Side-chain replacements in a minibinder against a bacterial DUF4258 protein

The target was a bacterial DUF4258 domain-containing protein, with this sequence: MRVLSEVVITNPRGWAVDTYVIIFLLELKKAVASKQFAVIPREKNNAFLARCGMTPAEREELVAGLTSHDYMSGPEYDRDYPKEQDIWKFKKRFGRREIYIKLKLVTKGNGYYAKCLSFHD

The starting minibinder was: NQASSSGPPSPAERARLRAEFERLLERLKKLMKEYDAAGMQSPELEAELDRLKARVKEVMRRLAQ

A model of the two together, with the target as the first chain:
């Protein structure tokens, strides 16, 4: 005999996740607008810009222009920096490429500093 | 008497809060696009975005009770 019947709870988790994504993106935009943004200078990130001919300014604009439609997953625990905030992942088409973008918002005073951990195909 | 309004929302109030929440999110998304179009250099839009964010968070808090 089954102990538990599954109750389908329509909707609350689904739109709550979208809401947190939208709030994350708003704080990301504000961080970029206030010059509180950097891409970690990893070889894969730098090599991607060189390959596609994208300038750092164009990359910054692309990151600030992300929408909830670009959301892939997160928040996710950061194994490499367990005391920092969680990672959020996005995917954005750029020409024929798909760009994988990992971001986090690190608290700084009353606002955030945005780190882009990954920006590459 | 005011203490009774601090409890969880009734089913009817939940319905109203959900409807308001959806309107707030749509407006927030629209203003974020306008903020982008203004080059993220509009103090007026930034202030409105902050107000909308605060209202969204409060409605979420109410619905989570």
């Amino acid at each position: 005999m089954r102990v538990l019947s599954e109750v389908v709870i329509t909707n609350p988790r689904g739109w709550a996740v979208d809401t947190y994504v939208i709030i994350f993106l708003l704080e990301l935009k504000k961080a970029v607008a206030s010059k509180q943004f950097a891409v970690i200078p990893r070889e894969k990130n730098n090599a991607f810009l060189a390959r596609c001919g994208m300038t750092p300014a164009e990359r910054e604009e692309l990151v600030a222009g992300l929408t909830s439609h670009d959301y892939m997953s997160g928040p996710e625990y950061d194994r490499d920096y367990p005391k920092e905030q969680d990672i959020w992942k996005f995917k954005k088409r750029f020409g024929r490429r798909e760009i994988y973008i990992k971001l986090k918002l690190v608290t700084k005073g009353n606002g955030y500093y945005a780190k882009c951990l990954s920006f590459h195909d | 008497n005011q203490a009774s309004s601090s409890g969880p929302p009734s089913p009817a109030e939940r319905a109203r809060l959900r409807a308001e929440f959806e309107r707030l999110l749509e407006r927030l998304k629209k203003l974020m696009k306008e903020y982008d179009a203004a080059g993220m250099q509009s103090p007026e839009l930034e202030a409105e975005l902050d107000r909308l964010k605060a209202r969204v968070k409060e409605v979420m808090r109410r619905l989570a009770q």

All structures and changes in binding described here were predicted by computation, and none was measured.

The first mutant, D36E, was predicted to be strongly deleterious. Asp36, in the binder's first helix, had formed a salt bridge with target Lys29. Glutamate still touched that lysine, but the bridge was lost and the binder shifted, suggesting that side-chain length mattered as well as charge.

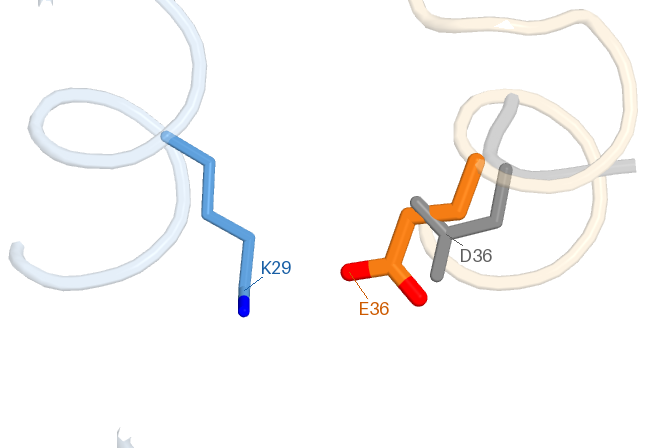
D36E near target Lys29, with the old binder superimposed on the new pose (old side chain gray, new one orange, target residues blue). Each close-up shows one of several predicted models, with close polar atoms joined by dashes; the text goes by what most predictions agree on, which may be fewer bonds.

Y35E, one position earlier, was also strongly deleterious in the model. Binder Tyr35 had rested against target Lys29, whereas the mutant could not be placed reliably. A small, charged group was probably a poor substitute for a ring lying along the lysine's hydrocarbon stem.

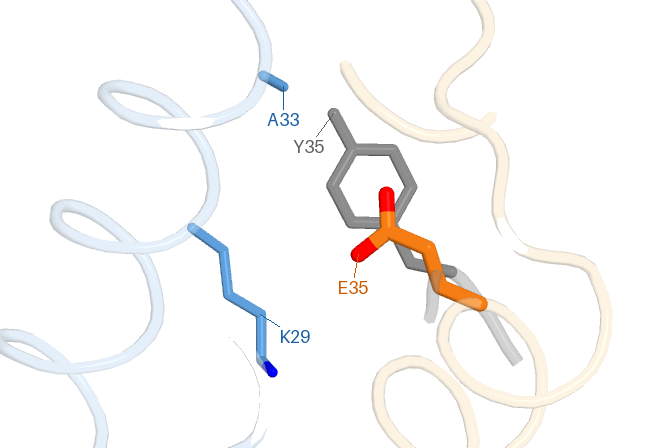
Y35E superimposed on the earlier pose, near target Lys29 and Ala33.

In the second helix, M60V was predicted to be neutral and was not retained. Binder Met60 had contacted target Thr19 and Tyr20, while valine met Trp15 instead. One nonpolar contact apparently compensated for the others.

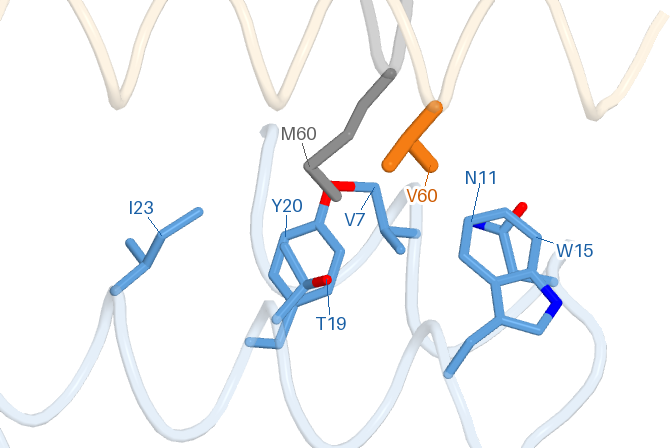
M60V among target residues including Trp15, Thr19, Tyr20 and Ile23.

The prediction for M32Y was deleterious. Met32, in the binder's first helix, had nestled against target Leu25, Leu26 and Lys29. The mutant adopted a different pose, with tyrosine against target Trp15, Thr19, Ile22 and Ile23, perhaps because the rigid ring did not fit where flexible methionine had.

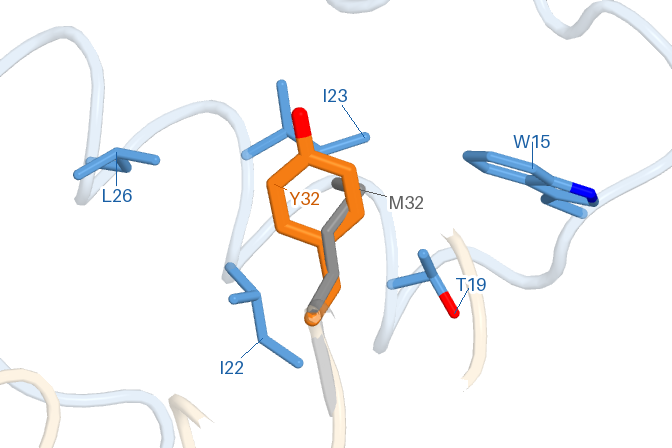
M32Y near target Trp15, Thr19, Ile22, Ile23 and Leu26, with the old binder superimposed on the new pose.

D36M was computed to be deleterious. The salt bridge to target Lys29 disappeared, and the binder shifted so that methionine lay against target Val7 and Tyr20. Both replacements of Asp36 thus broke the same bridge, supporting its importance.

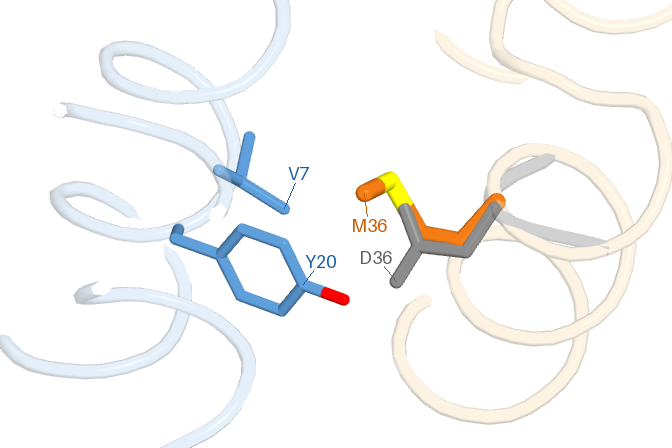
D36M near target Val7 and Tyr20, with the old binder superimposed on the new pose.

L28I, in the first helix, was predicted to be deleterious too. Both isomers touched target Ile22, but binder Lys57 and Leu63 lost their respective contacts with target Ile23 and Trp15. Branching closer to the backbone may have altered how the two helices sat on the target.

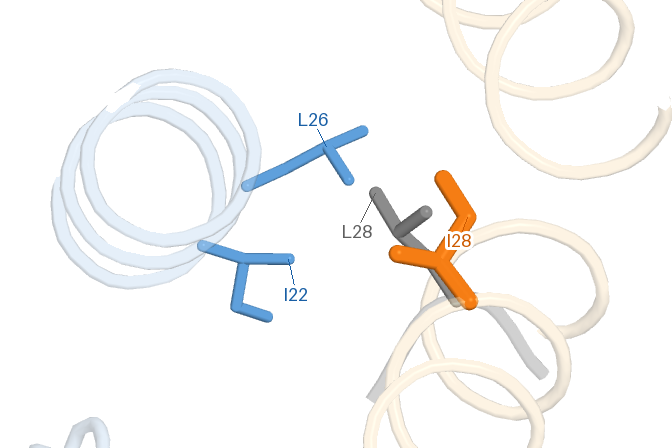
L28I beside target Ile22 and Leu26.

The model rated M60P deleterious. Like valine, proline exchanged target Thr19 and Tyr20 for Trp15, but binder Leu63 also parted from Trp15. Since valine had been tolerated, proline's tendency to disrupt helices was a likelier cause than its small size.

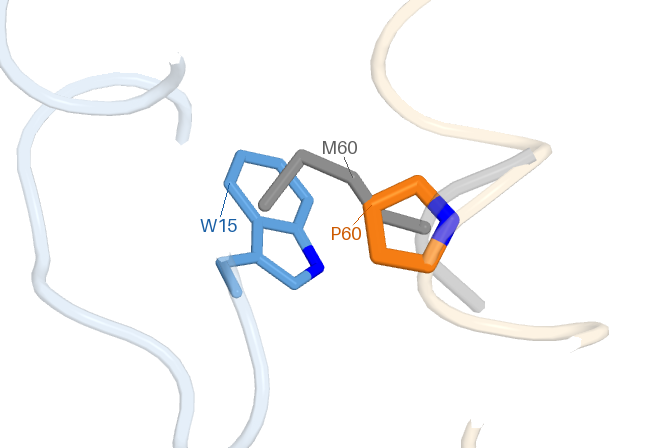
M60P near target Trp15, with the old binder superimposed on the new pose.

Y35W was predicted to be beneficial, and this mutant replaced the starting sequence as the working design. Tyrosine had touched only target Lys29, whereas tryptophan also reached Lys30 and Ala33. Binder Met40 gained contact with Ala33, although Asp36 lay less snugly against target Lys29. The broader ring plausibly covered more nonpolar surface, consistent with the poor result for glutamate here.

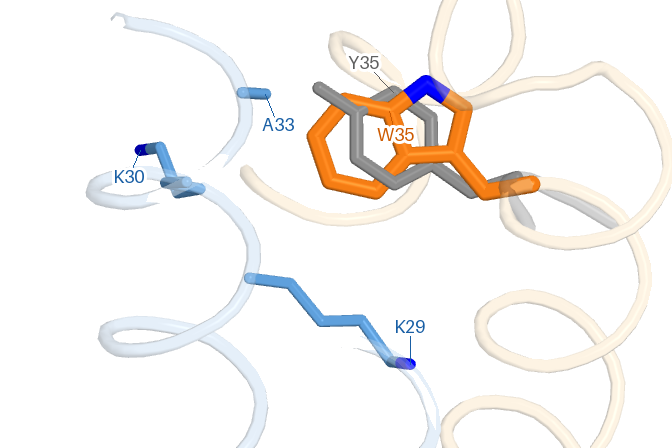
Y35W beside target Lys29, Lys30 and Ala33.

M40H, in the loop between the binder's helices, was also beneficial in the prediction and was carried forward. Methionine had contacted target Ala33 and Ala64, while histidine contacted Lys29 and Ala64. Binder Trp35 traded target Ala33 for Leu26, and binder Glu46 met target Lys30. This repacking may have outweighed a new, unfavorable approach of binder Asp50 to target Glu27.

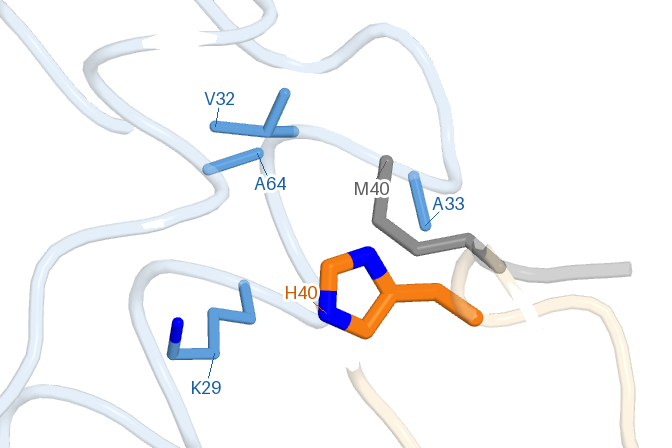
M40H among target Lys29, Val32, Ala33 and Ala64.

K29E, in the first helix, had a deleterious predicted effect. In the working design, the binder's own Lys29 touched target Ile22 and formed a salt bridge with Asp18. Glutamate kept the Ile22 contact and hydrogen-bonded to target Ser68, but the bridge was gone and the pose shifted. Contacts lost by binder Trp35, His40 and Glu46 probably added to the cost.

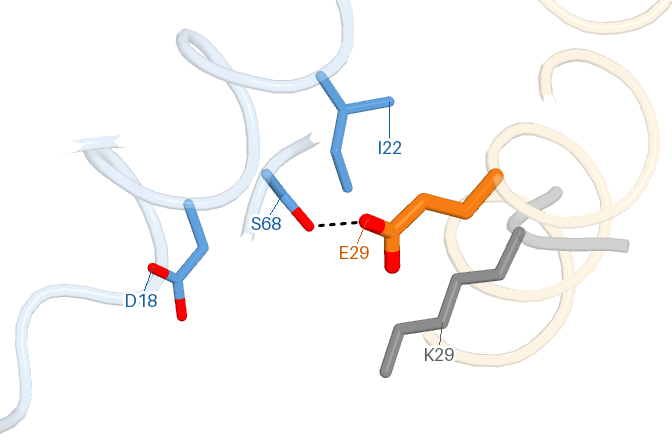
K29E near target Asp18, Ile22 and Ser68.

F21L came out neutral in the model and was not adopted. Phe21, in the binder's first helix, had touched target Trp15 and Thr19, and leucine kept only Trp15. Gains and losses elsewhere appeared to balance, so an aromatic ring did not seem essential here.

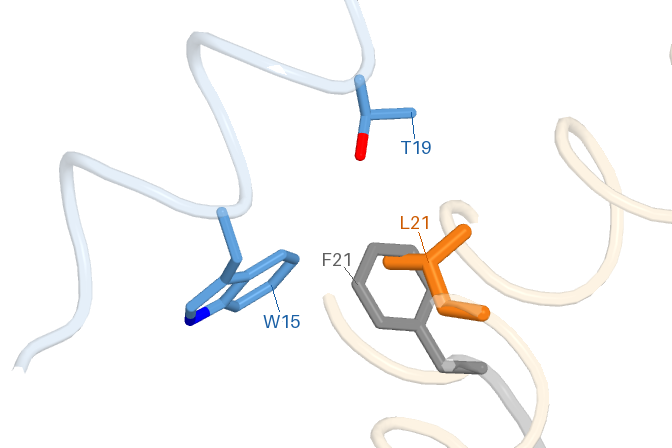
F21L beside target Trp15 and Thr19.

M32R was predicted to be strongly deleterious, and no dependable arrangement of the complex emerged. Methionine had lain against target Leu25, Leu26 and Lys29. Arginine would presumably have brought a positive charge against both nonpolar leucines and a like-charged lysine.

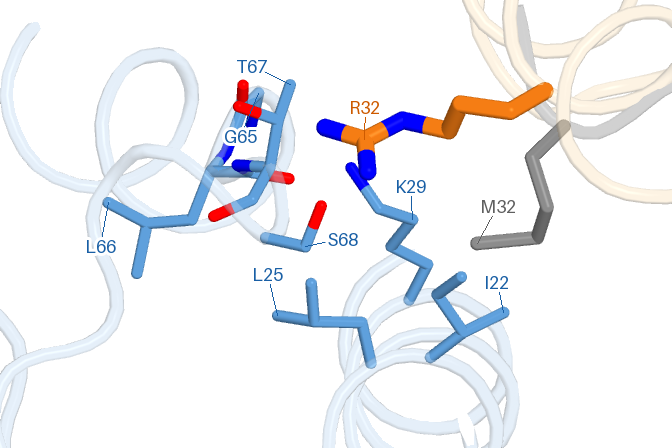
M32R superimposed on the earlier pose, near target residues including Ile22, Leu25 and Lys29.

For K29M, the computed effect was strongly deleterious. Methionine preserved the contact with target Ile22 but could not pair with Asp18. Both replacements of binder Lys29 therefore removed that salt bridge, although the contacts did not explain why methionine fared worse than a reversed charge.

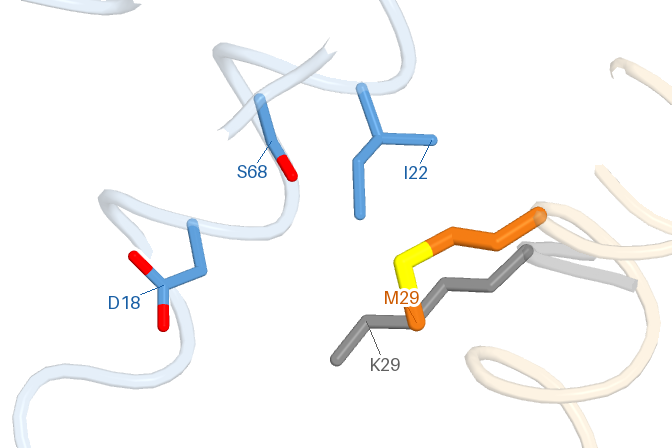
K29M near target Asp18, Ile22 and Ser68.

F21H was predicted to be beneficial and joined the working design. Histidine stayed against target Trp15 and turned phenylalanine's simple contact with Thr19 into a hydrogen bond. Binder Leu25 and Val56 also gained contacts with target Asp18 and Thr19, respectively. Neither phenylalanine nor leucine could offer the threonine hydroxyl a polar partner, which may explain the advantage.

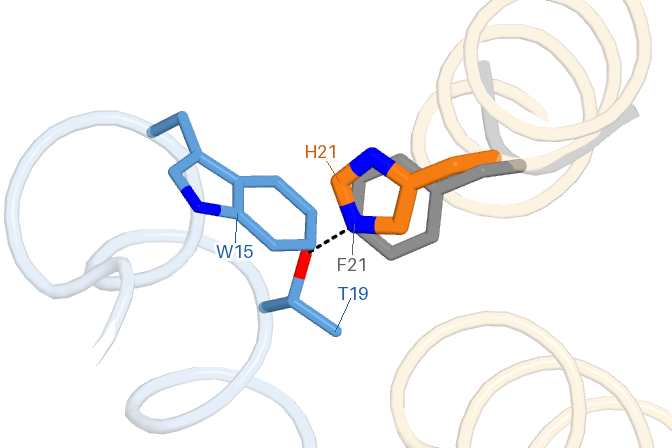
F21H beside target Trp15 and Thr19.

In the second helix, E46K was modelled as strongly deleterious. Glutamate had lain against target Lys30, whereas lysine found no stable partner. The pose shifted, and binder Leu25, Trp35 and His40 each lost contact with part of the target. Repulsion between the two lysines was a plausible cause.

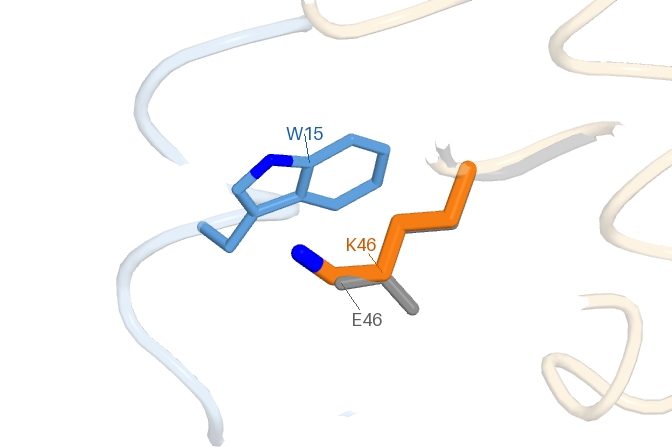
E46K and target Trp15, with the old binder superimposed on the new pose.

A strongly deleterious effect was also predicted for M60E. Met60 of the working design touched target Trp15, Thr19 and Tyr20, but glutamate made no lasting contact. The binder moved, and its His21 lost the hydrogen bond to target Thr19. This largely aromatic patch apparently accepted a smaller hydrophobic residue, valine, but not an acid.

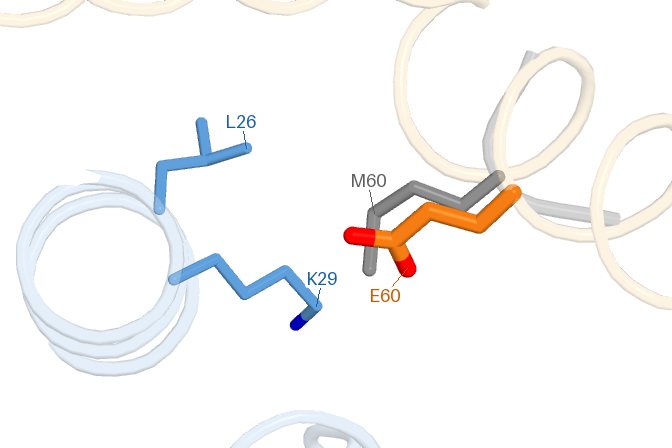
M60E and target Leu26 and Lys29, with the old binder superimposed on the new pose.

D50E, in the second helix, was predicted to be neutral, leaving the working design unchanged. Both acids formed a salt bridge with target Lys30 and sat near the like-charged Glu27. The longer side chain also leaned on Lys30 while binder Glu46 lost that contact, a seemingly even exchange.

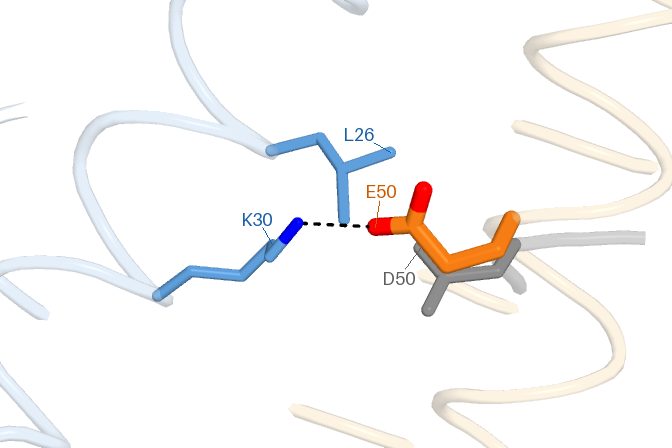
D50E beside target Leu26 and Lys30.

The adjacent replacement L49A was computed to be strongly deleterious. Alanine still touched target Leu26, as leucine had, but probably covered much less of it. Binder Leu25 and Met32 gained contact with target Ile22, while Leu25 left target Asp18 and binder Val56 left Thr19.

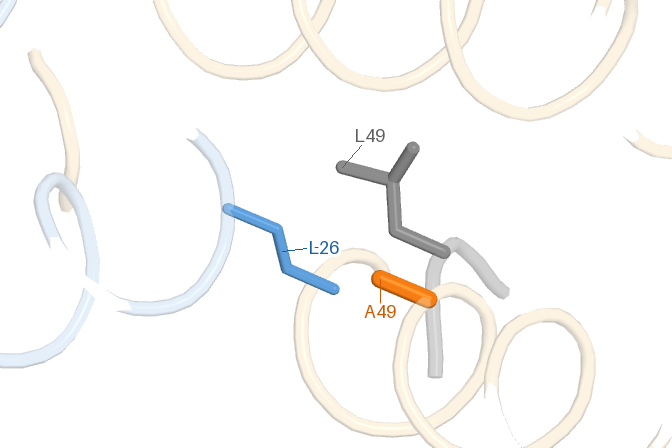
L49A beside target Leu26.

The best design overall was F21H+Y35W+M40H, whose replacements together were predicted to be strongly beneficial relative to the start, with a confidently modelled interface. Its sequence was: NQASSSGPPSPAERARLRAEHERLLERLKKLMKEWDAAGHQSPELEAELDRLKARVKEVMRRLAQ

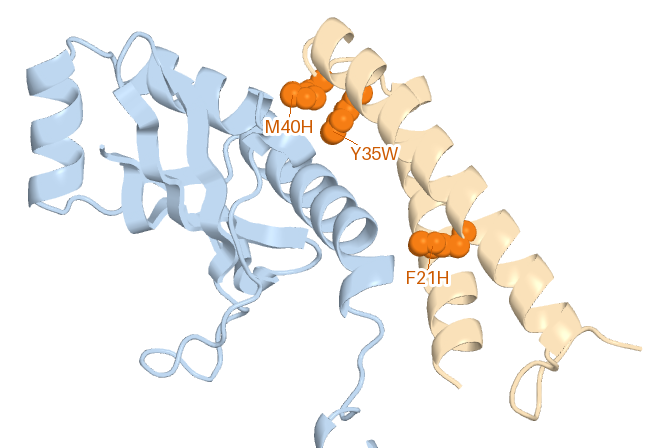
The whole final complex, with the target pale blue, the binder pale orange and the side chains of F21H+Y35W+M40H as orange spheres.

Overall, the predictions favored a binder that covered the target's helical face with a closely fitted nonpolar core. Binder Leu28, Met32 and Leu49 covered target Ile22, Leu25 and Leu26, while methionine or valine at binder position 60 met the region around target Trp15. Rings were favored around this core: tryptophan at 35 across target Leu26, Lys29 and Lys30, histidine at 40 against target Lys29 and Ala64, and histidine at 21 for a hydrogen bond to target Thr19.

The predictions also favored complementary charges, with binder Asp36 facing target Lys29, and binder Glu46 and either acid at 50 facing target Lys30. Lysine was preferred at binder position 29, although its bridge to target Asp18 was absent from the final model. The changes to avoid were charges at 32, 35 or 60, charge reversal at 29 or 46, and methionine at 29 or 36. Shape mattered too, as the model disfavored a longer acid at 36, isoleucine at 28, a bulky ring at 32, truncation at 49 and proline within the helix at 60.